The starting design was a 65-residue minibinder that lay along an exposed strand of its target, a DUF5666 domain-containing protein from a Solirubrobacterales bacterium.

Target sequence: MKRIAALAATATVLAIPAAAQANTIDQEGFIAGDKSATVRLRVKVTNGEAKKIGGFRVKNVEANCGKKVIRIQLTALVPVKVESDGGFKVRLPDGDGGVLRISGNVEDSGHSTVGSLKTNDFKAGDMTCMVSKQRFTTASN

Starting binder sequence: MKAVRVIYIVYYGKDGKIYEFDSMEELKRHVNPEDGDYPILEIEWEMDEEEAERYRRRRARRRRR

Modelled complex:
């Protein structure tokens, strides 16, 4: 009986050592309706997918302190997970009753973000202040 | 009136407690802010000098407890 040598070359797919493409994209933009107030954030991207935000800096945003309005800077150094749909949400209590909330969507493979930020009442010296909901957009340069 | 910036820094330790400092410099004496996944919130605003003096004294009183 002739034997047909079926050389089943099982191509073992070697796991190519994953040189995952990881990079950081800096985004900058403005509070909607207030070009004097800026938002910066840093997006960590792996293989074209936004995975984390490394932090936020908000400059010159308006805070209402009752009879007085001031301009403040908020810096939040926090690793924030970006969901597969681009969504993210951050809640940062200040330890004295105040809470900063930032939420939004990272878009364009980490190159733009649409979001909002707000606080409840927080202490600033002798003042009790709040940042009303502010919308922002940011993009890479 | 002089403008004074006051830094209010909040740090979340591994034990889930919130730690408060008067500056990033003070925070760095206790933790490395680059060290990991702990949130740090910095709030900065301007005060005149009289406001800043009261604020610093009030914070010092709280820390003695």
């Amino acid at each position: 009986m002739k034997r047909i040598a079926a050389l089943a070359a099982t191509a073992t797919v070697l796991a190519i050592p994953a040189a995952a493409q990881a990079n950081t994209i800096d985004q900058e933009g403005f509070i909607a309706g207030d070009k004097s107030a800026t938002v910066r954030l840093r997006v960590k991207v792996t293989n074209g997918e936004a995975k984390k935000i490394g932090g936020f800096r908000v400059k010159n945003v308006e805070a209402n302190c009752g009879k007085k309005v001031i301009r403040i800077q908020l810096t939040a150094l926090v690793p924030v997970k970006v969901e597969s749909d681009g969504g993210f949400k951050v809640r940062l209590p200040d330890g004295d009753g105040g809470v900063l909330r930032i939420s939004g969507n990272v878009e364009d493979s980490g190159h733009s973000t649409v979001g909002s930020l707000k606080t409840n009442d927080f202490k600033a010296g002798d003042m009790t202040c709040m940042v009303s909901k502010q919308r922002f957009t940011t993009a890479s340069n | 009136m002089k403008a004074v910036r006051v830094i209010y820094i909040v740090y979340y330790g591994k034990d889930g407690k919130i730690y408060e400092f008067d500056s990033m410099e003070e925070l760095k004496r206790h933790v490395n802010p680059e060290d990991g996944d702990y949130p740090i919130l910095e709030i900065e605003w301007e005060m005149d000098e009289e406001e800043a003096e009261r604020y610093r004294r009030r914070r010092a009183r709280r820390r003695r407890r």

All structures and binding effects described here were model predictions, and experiments might show otherwise.

The binder's third strand paired with the target through backbone hydrogen bonds, from Ile40, Glu42 and Glu44 to the target's Leu77, Thr75 and Gln73. Its Ile43 rested against target Leu74 and Phe122, and its Trp45 against Ile70 and Ala124. Its first two strands met the target's Pro93 to Gly95, while Arg58, in its second helix, formed a salt bridge with target Asp126. Each trial altered the template, meaning the best design so far.

Trial 1 introduced Y38R/E44D. The binder's loop residue Tyr38 had grazed target Leu77, and its Glu44 side chain had hydrogen-bonded to Gln73. The variant was predicted to behave as a compromised binder, and the starting design remained the template. Arg38 made only glancing contact, while Asp44 kept the backbone pairing but lost the side-chain bond. Its shorter reach may have contributed.

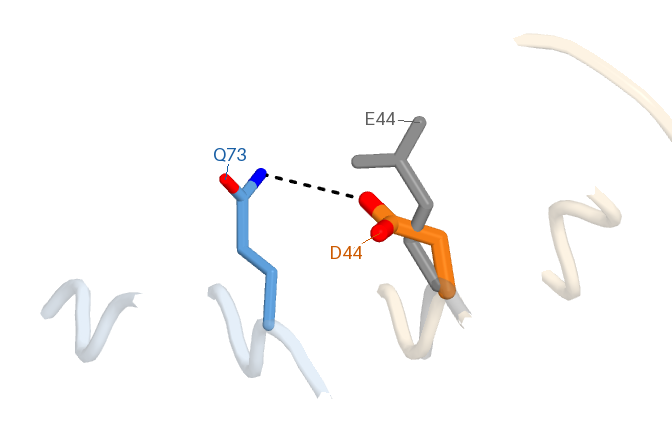
E44D is shown beside target Gln73, with the old side chain gray, the new one orange and the target blue. Throughout, dashed lines are the polar contacts of just the one model drawn; some don't hold up in repeat predictions, and the text doesn't count them.

Trial 2 applied I7F/G16E to the binder's first and second strands, where neither original residue had touched the target steadily. The modelled interaction between the target and this variant benefited, and it became the template. Phe7 lay against target Asp94, and Glu16 formed a salt bridge with target Arg91. The binder's Arg5 now engaged Asp96 and the Lys123 backbone, and its Ile9 met Leu92, although its Tyr8, Val10 and Tyr12 lost contacts. A broader side chain and better charge pairing probably helped, but their contributions could not be separated.

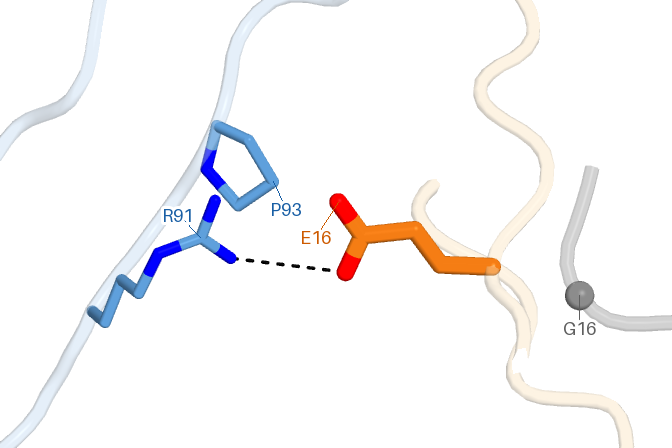
G16E is shown with target Arg91 and Pro93.

In trial 3, Y8L/E42I replaced Tyr8, by now without a steady partner, and Glu42, which had bonded to target Thr75 through both backbone and side chain. Against the template, the variant was predicted to bind far more weakly. Ile42 kept the backbone bond and leaned on Thr75, while Leu8 found no partner. The binder's Arg5 and Phe7 lost their contacts, suggesting a disturbed first strand.

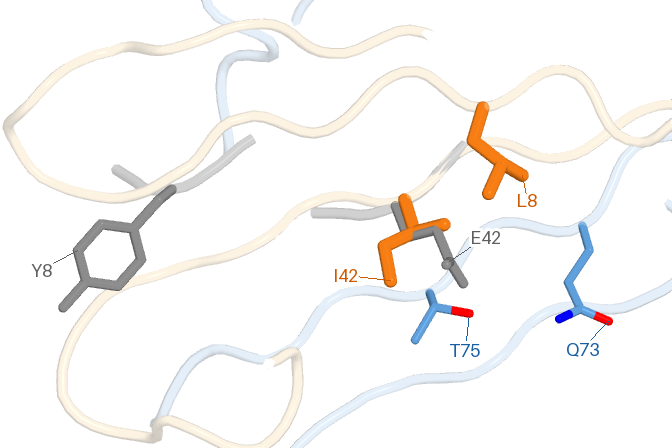
Y8L/E42I is shown with target Gln73 and Thr75.

Trial 4, R5F/P39G, removed the arginine that had held target Asp96 and Lys123, and the loop proline that had rested on target Leu92. The variant behaved in the model as a severely compromised binder. It could not be placed reliably on the target, so no new contacts could be read. Losing a charge pair while loosening the loop was a plausible cause.

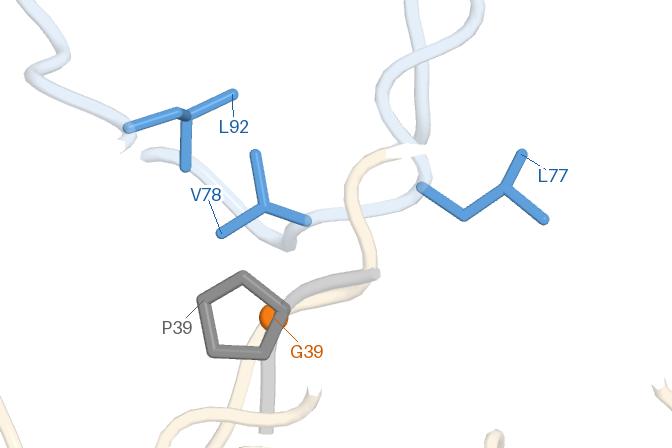
P39G is shown with target Leu77, Val78 and Leu92.

Trial 5 placed I43Q/E44L in the pairing strand, where Ile43 had touched target Leu74 and Phe122 and Glu44 had bonded to the target's Gln73 backbone. The predicted interaction suffered greatly. Gln43 retained only Leu74, Leu44 kept the backbone bond, and the binder's Arg5 lost its partners. A polar amide may have suited the hydrophobic patch poorly, though the loss of glutamate could also have mattered.

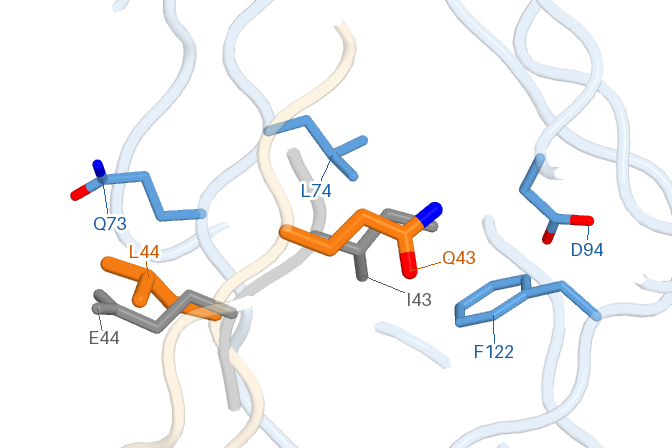
I43Q/E44L is shown with target Gln73, Leu74, Asp94 and Phe122.

Trial 6 changed the same pair, facing target Leu74, Phe122 and Gln73, with I43L/E44H. Compared with the template, this variant was expected to bind much more weakly. Yet Leu43 kept both hydrophobic partners and added target Ile72, and His44 hydrogen-bonded to Gln73. Although the binder's Ile9 left Leu92, the contacts did not explain so large a decline.

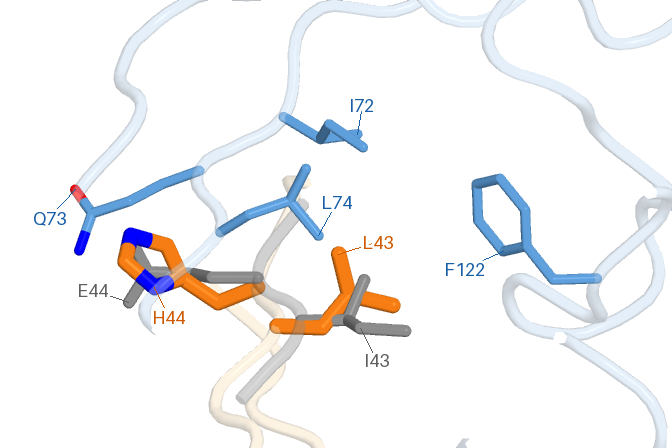
I43L/E44H is shown with target Ile72, Gln73, Leu74 and Phe122.

Trial 7 introduced F7W/E51D. Phe7 had lain against target Asp94, and the helix residue Glu51 had formed a salt bridge with target Lys68. The variant was predicted to be a much poorer binder. Neither new residue held a steady contact, and the bridge from binder Glu16 to Arg91 disappeared. The indole may have been too bulky, the aspartate too short, or both.

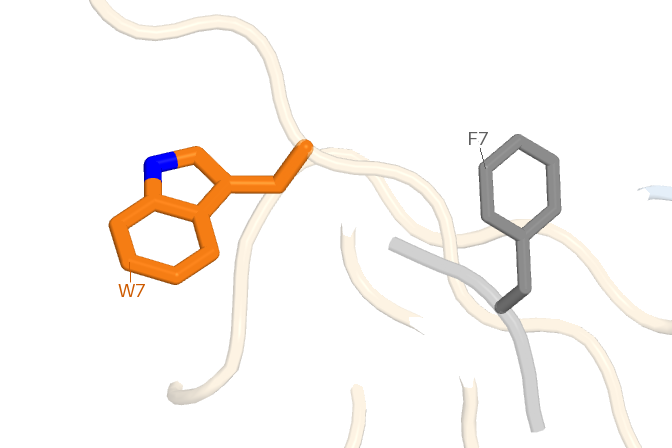
F7W is shown with the old binder laid onto the new pose and no target residue near enough to draw.

In trial 8, R5A/F7I altered the first-strand residues that had engaged target Asp96, Lys123 and Asp94. The computed interaction with the target suffered badly. Ala5 had no lasting contact, Ile7 only brushed target Lys123, and the binder's Ile9 and Glu16 lost their partners. Glu16 alone thus seemed unable to maintain the arrangement reached in trial 2.

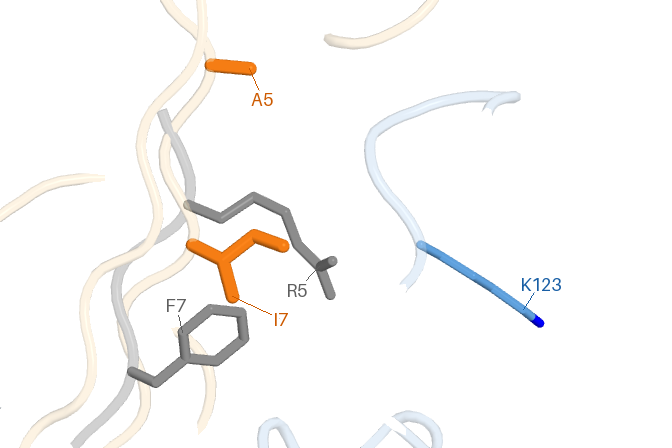
R5A/F7I is shown near target Lys123, with the old binder laid onto the new pose.

Trial 9, I43V/R58H, trimmed the side chain touching target Leu74 and Phe122 and replaced the arginine paired with target Asp126. Variant and template were predicted to bind about equally, so the template was kept. Val43 touched only Leu74 and His58 had no steady partner, while binder Tyr11 gained a hydrogen bond to the target's Arg91 backbone. The lost contacts were apparently dispensable or offset. Valine shares isoleucine's strand-favoring β-branch, which glutamine and leucine lack, and this might explain its acceptance.

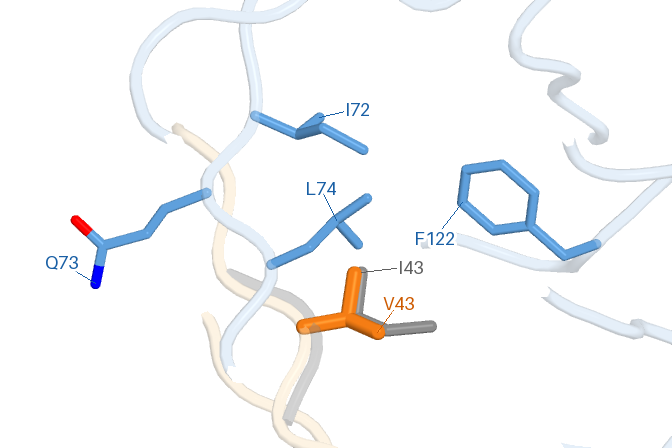
I43V is shown with target Ile72, Gln73, Leu74 and Phe122.

Trial 10 made the substitutions P39A/E42I, at positions that had contacted target Leu92 and Thr75. The variant behaved in the model as roughly equivalent to the template and was not carried forward. Ala39 settled against target Val78, and Ile42 again kept its backbone bond. This tolerance suggested that the decline in trial 3 owed more to Y8L, or to the combination, than to E42I alone.

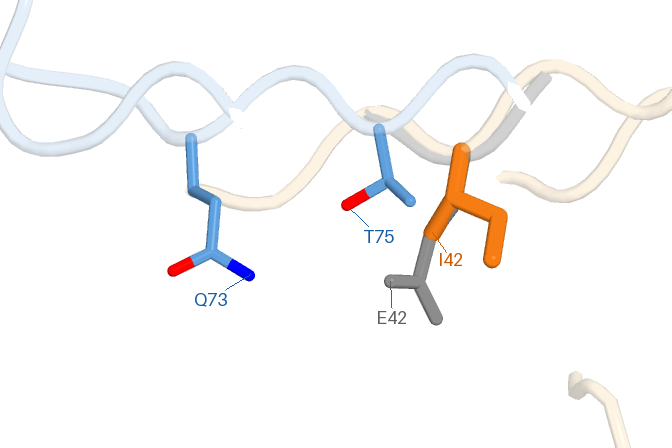
E42I is shown with target Gln73 and Thr75.

Trial 11 introduced A3V/E34D, in the binder's first strand and a loop, at positions with no steady target contact. The predicted interaction benefited, and the variant became the template. Neither new residue engaged the target. Elsewhere, binder Tyr55 regained target Gly125, while binder Glu42 lost its side-chain bond to Thr75 and binder Arg54 its bridge to Asp126. These shifts did not explain the gain, though valine may have steadied the strand.

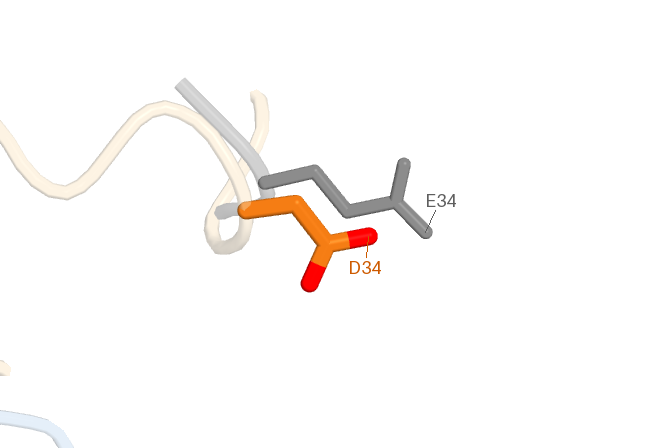
E34D is shown with no target residue close enough to draw.

In trial 12, N32D/Y38H changed two loop residues, of which Asn32 had lacked a steady partner and Tyr38 had skimmed target Leu77. Set against the new template, the variant was expected to bind about the same, and it was not adopted. His38 also skimmed Leu77, and binder Tyr11 bonded to the target's Arg91 backbone. Both substituted sites seemed peripheral.

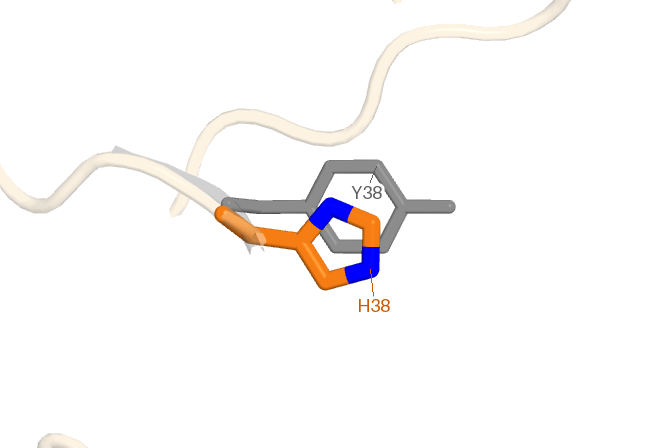
Y38H is shown with no target residue within drawing distance.

Trial 13, Y38H/P39G, altered the neighbors that had brushed target Leu77 and rested on Leu92. The variant was predicted to behave much like the template, which stayed in place. Both new residues touched the target only lightly. Binder Ile9 left Leu92, while binder Leu41 reached target Leu100, perhaps compensating for looser packing.

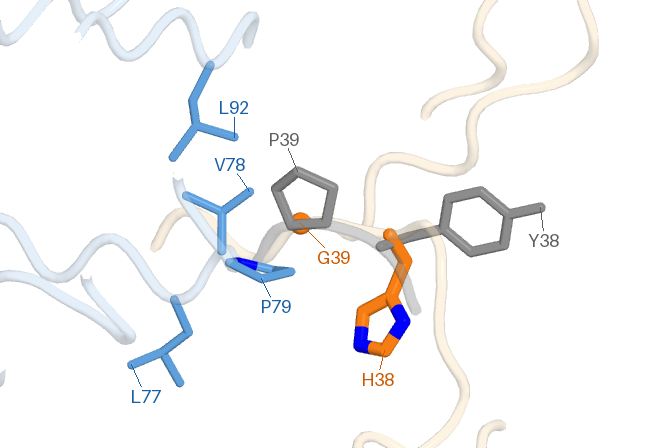
Y38H/P39G is shown with target Leu77, Val78, Pro79 and Leu92.

Trial 14 combined N32D/P39G, again replacing the unengaged Asn32 and the proline on target Leu92. The modelled interaction suffered. Gly39 made the same light contacts as before, but the binder's Arg5 and Phe7 disengaged as its Tyr8, Val10 and Tyr12 took up contacts. Each substitution had been tolerated alongside Y38H, so the cost of a flexible glycine probably depended on its surroundings.

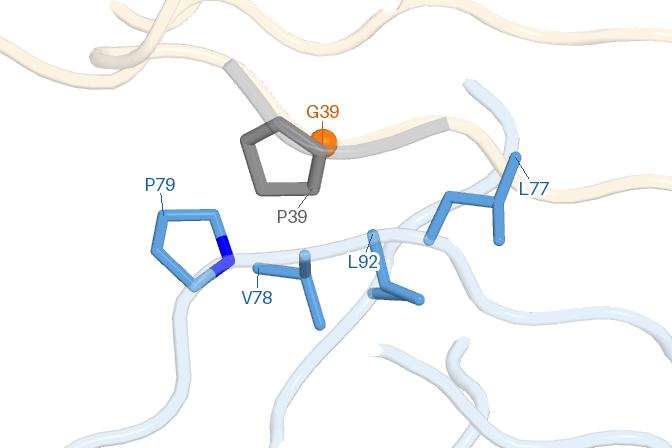
P39G is shown with target Leu77, Val78, Pro79 and Leu92.

Trial 15 introduced I18M/Y55F. The second-strand Ile18 had covered target Pro93, Asp94 and Gly95, and the helical Tyr55 had lain on target Gly125. Relative to the template, the variant was predicted to bind far more weakly. Phe55 kept Gly125, but Met18 lost Pro93 and binder Ile9 lost Leu92. Flexible methionine may have fitted this surface less well, although a role for the missing tyrosine hydroxyl could not be excluded.

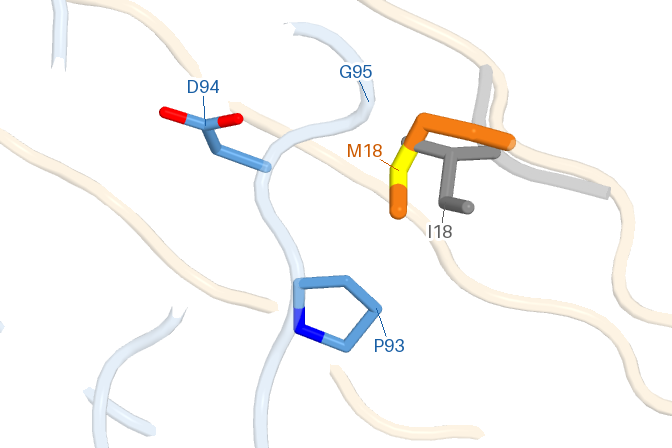
I18M is shown with target Pro93, Asp94 and Gly95.

In trial 16, N32D/E53R changed the charge at a loop position and a helix position, neither in steady contact with the target. The variant behaved in the model as an equivalent binder, and the template was retained. The contacts were unchanged, consistent with both sites lying outside the interface.

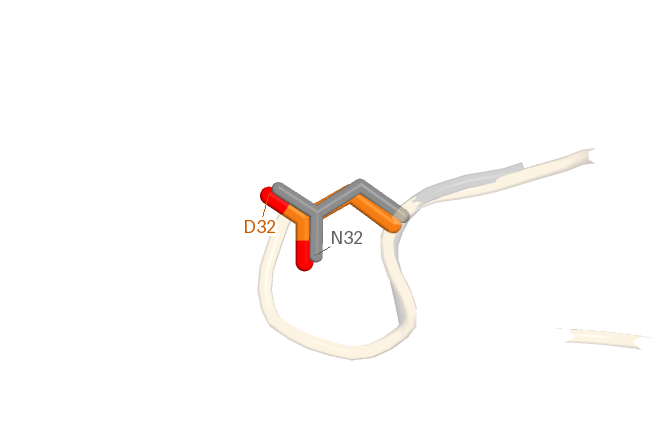
N32D is shown with no target residue near enough to appear.

Trial 17, F7M/L41G, replaced the ring lying on target Asp94 and removed the third-strand side chain touching target Leu92. The predicted interaction suffered severely, and no dependable bound arrangement emerged. Glycine could have left a cavity and loosened the pairing strand, but its effect was inseparable from the loss of Phe7.

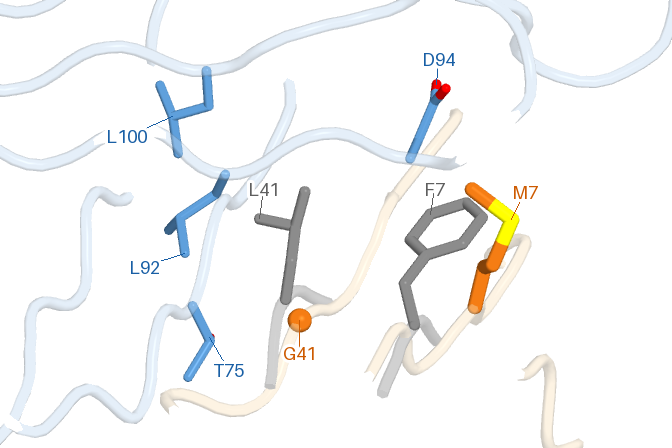
F7M/L41G is shown with target Thr75, Leu92, Asp94 and Leu100, the variant laid onto the earlier design's pose.

Trial 18 introduced L41M/E42I, where Leu41 had met target Leu92 and Glu42 had paired with the target's Thr75 backbone. Against the template, the variant was expected to bind far more weakly. Its position on the target was too uncertain to assign contacts. Because E42I had been tolerated in trial 10, methionine was the likelier cause, though it was never tested alone.

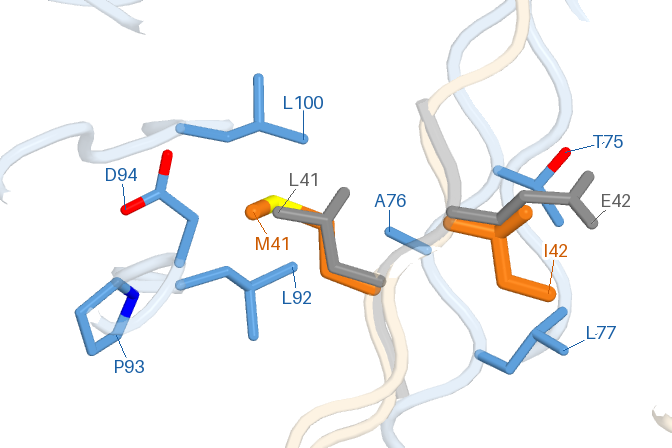
L41M/E42I is shown with target Thr75, Ala76, Leu77, Leu92, Pro93, Asp94 and Leu100.

The best design was the template from trial 11. It carried A3V/I7F/G16E/E34D, had a confidently modelled interface, and was predicted to bind far better than the starting design.

Final binder sequence: MKVVRVFYIVYYGKDEKIYEFDSMEELKRHVNPDDGDYPILEIEWEMDEEEAERYRRRRARRRRR

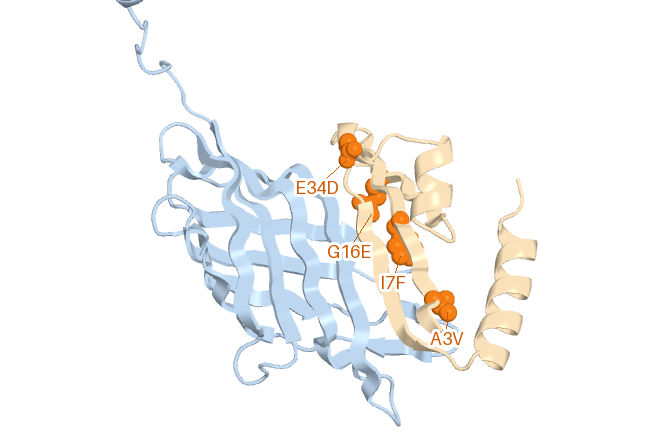
The whole final complex is shown with the target pale blue, the binder pale orange and the side chains that differ from the start as orange spheres.

For this target, the predictions favored a binder strand pairing through positions 40, 42 and 44 with target Leu77, Thr75 and Gln73. Hydrophobic binder side chains lay along it: leucine at 41 against Leu92, a β-branched residue at 43 against Leu74, and the unvaried Trp45 against Ile70 and Ala124. They also favored a second surface matched to the target's Arg91 to Asp96 segment, where the binder's Phe7, Ile9 and Ile18 supplied packing and its Arg5 and Glu16 supplied charges opposite Asp96 and Arg91. Away from the interface, binder Val3 and Asp34 were favored as a pair.

Binder positions 32, 38, 39, 42, 53 and 58 accepted change in at least one combination, although glycine at 39 was unreliable. Since substitutions always came in pairs, cautions about single positions remained inferences. The predictions argued against replacing the binder's Arg5, Phe7, Leu41 or Glu44 and, on thinner evidence, against leucine at 8, methionine at 18, and glutamine or leucine at 43.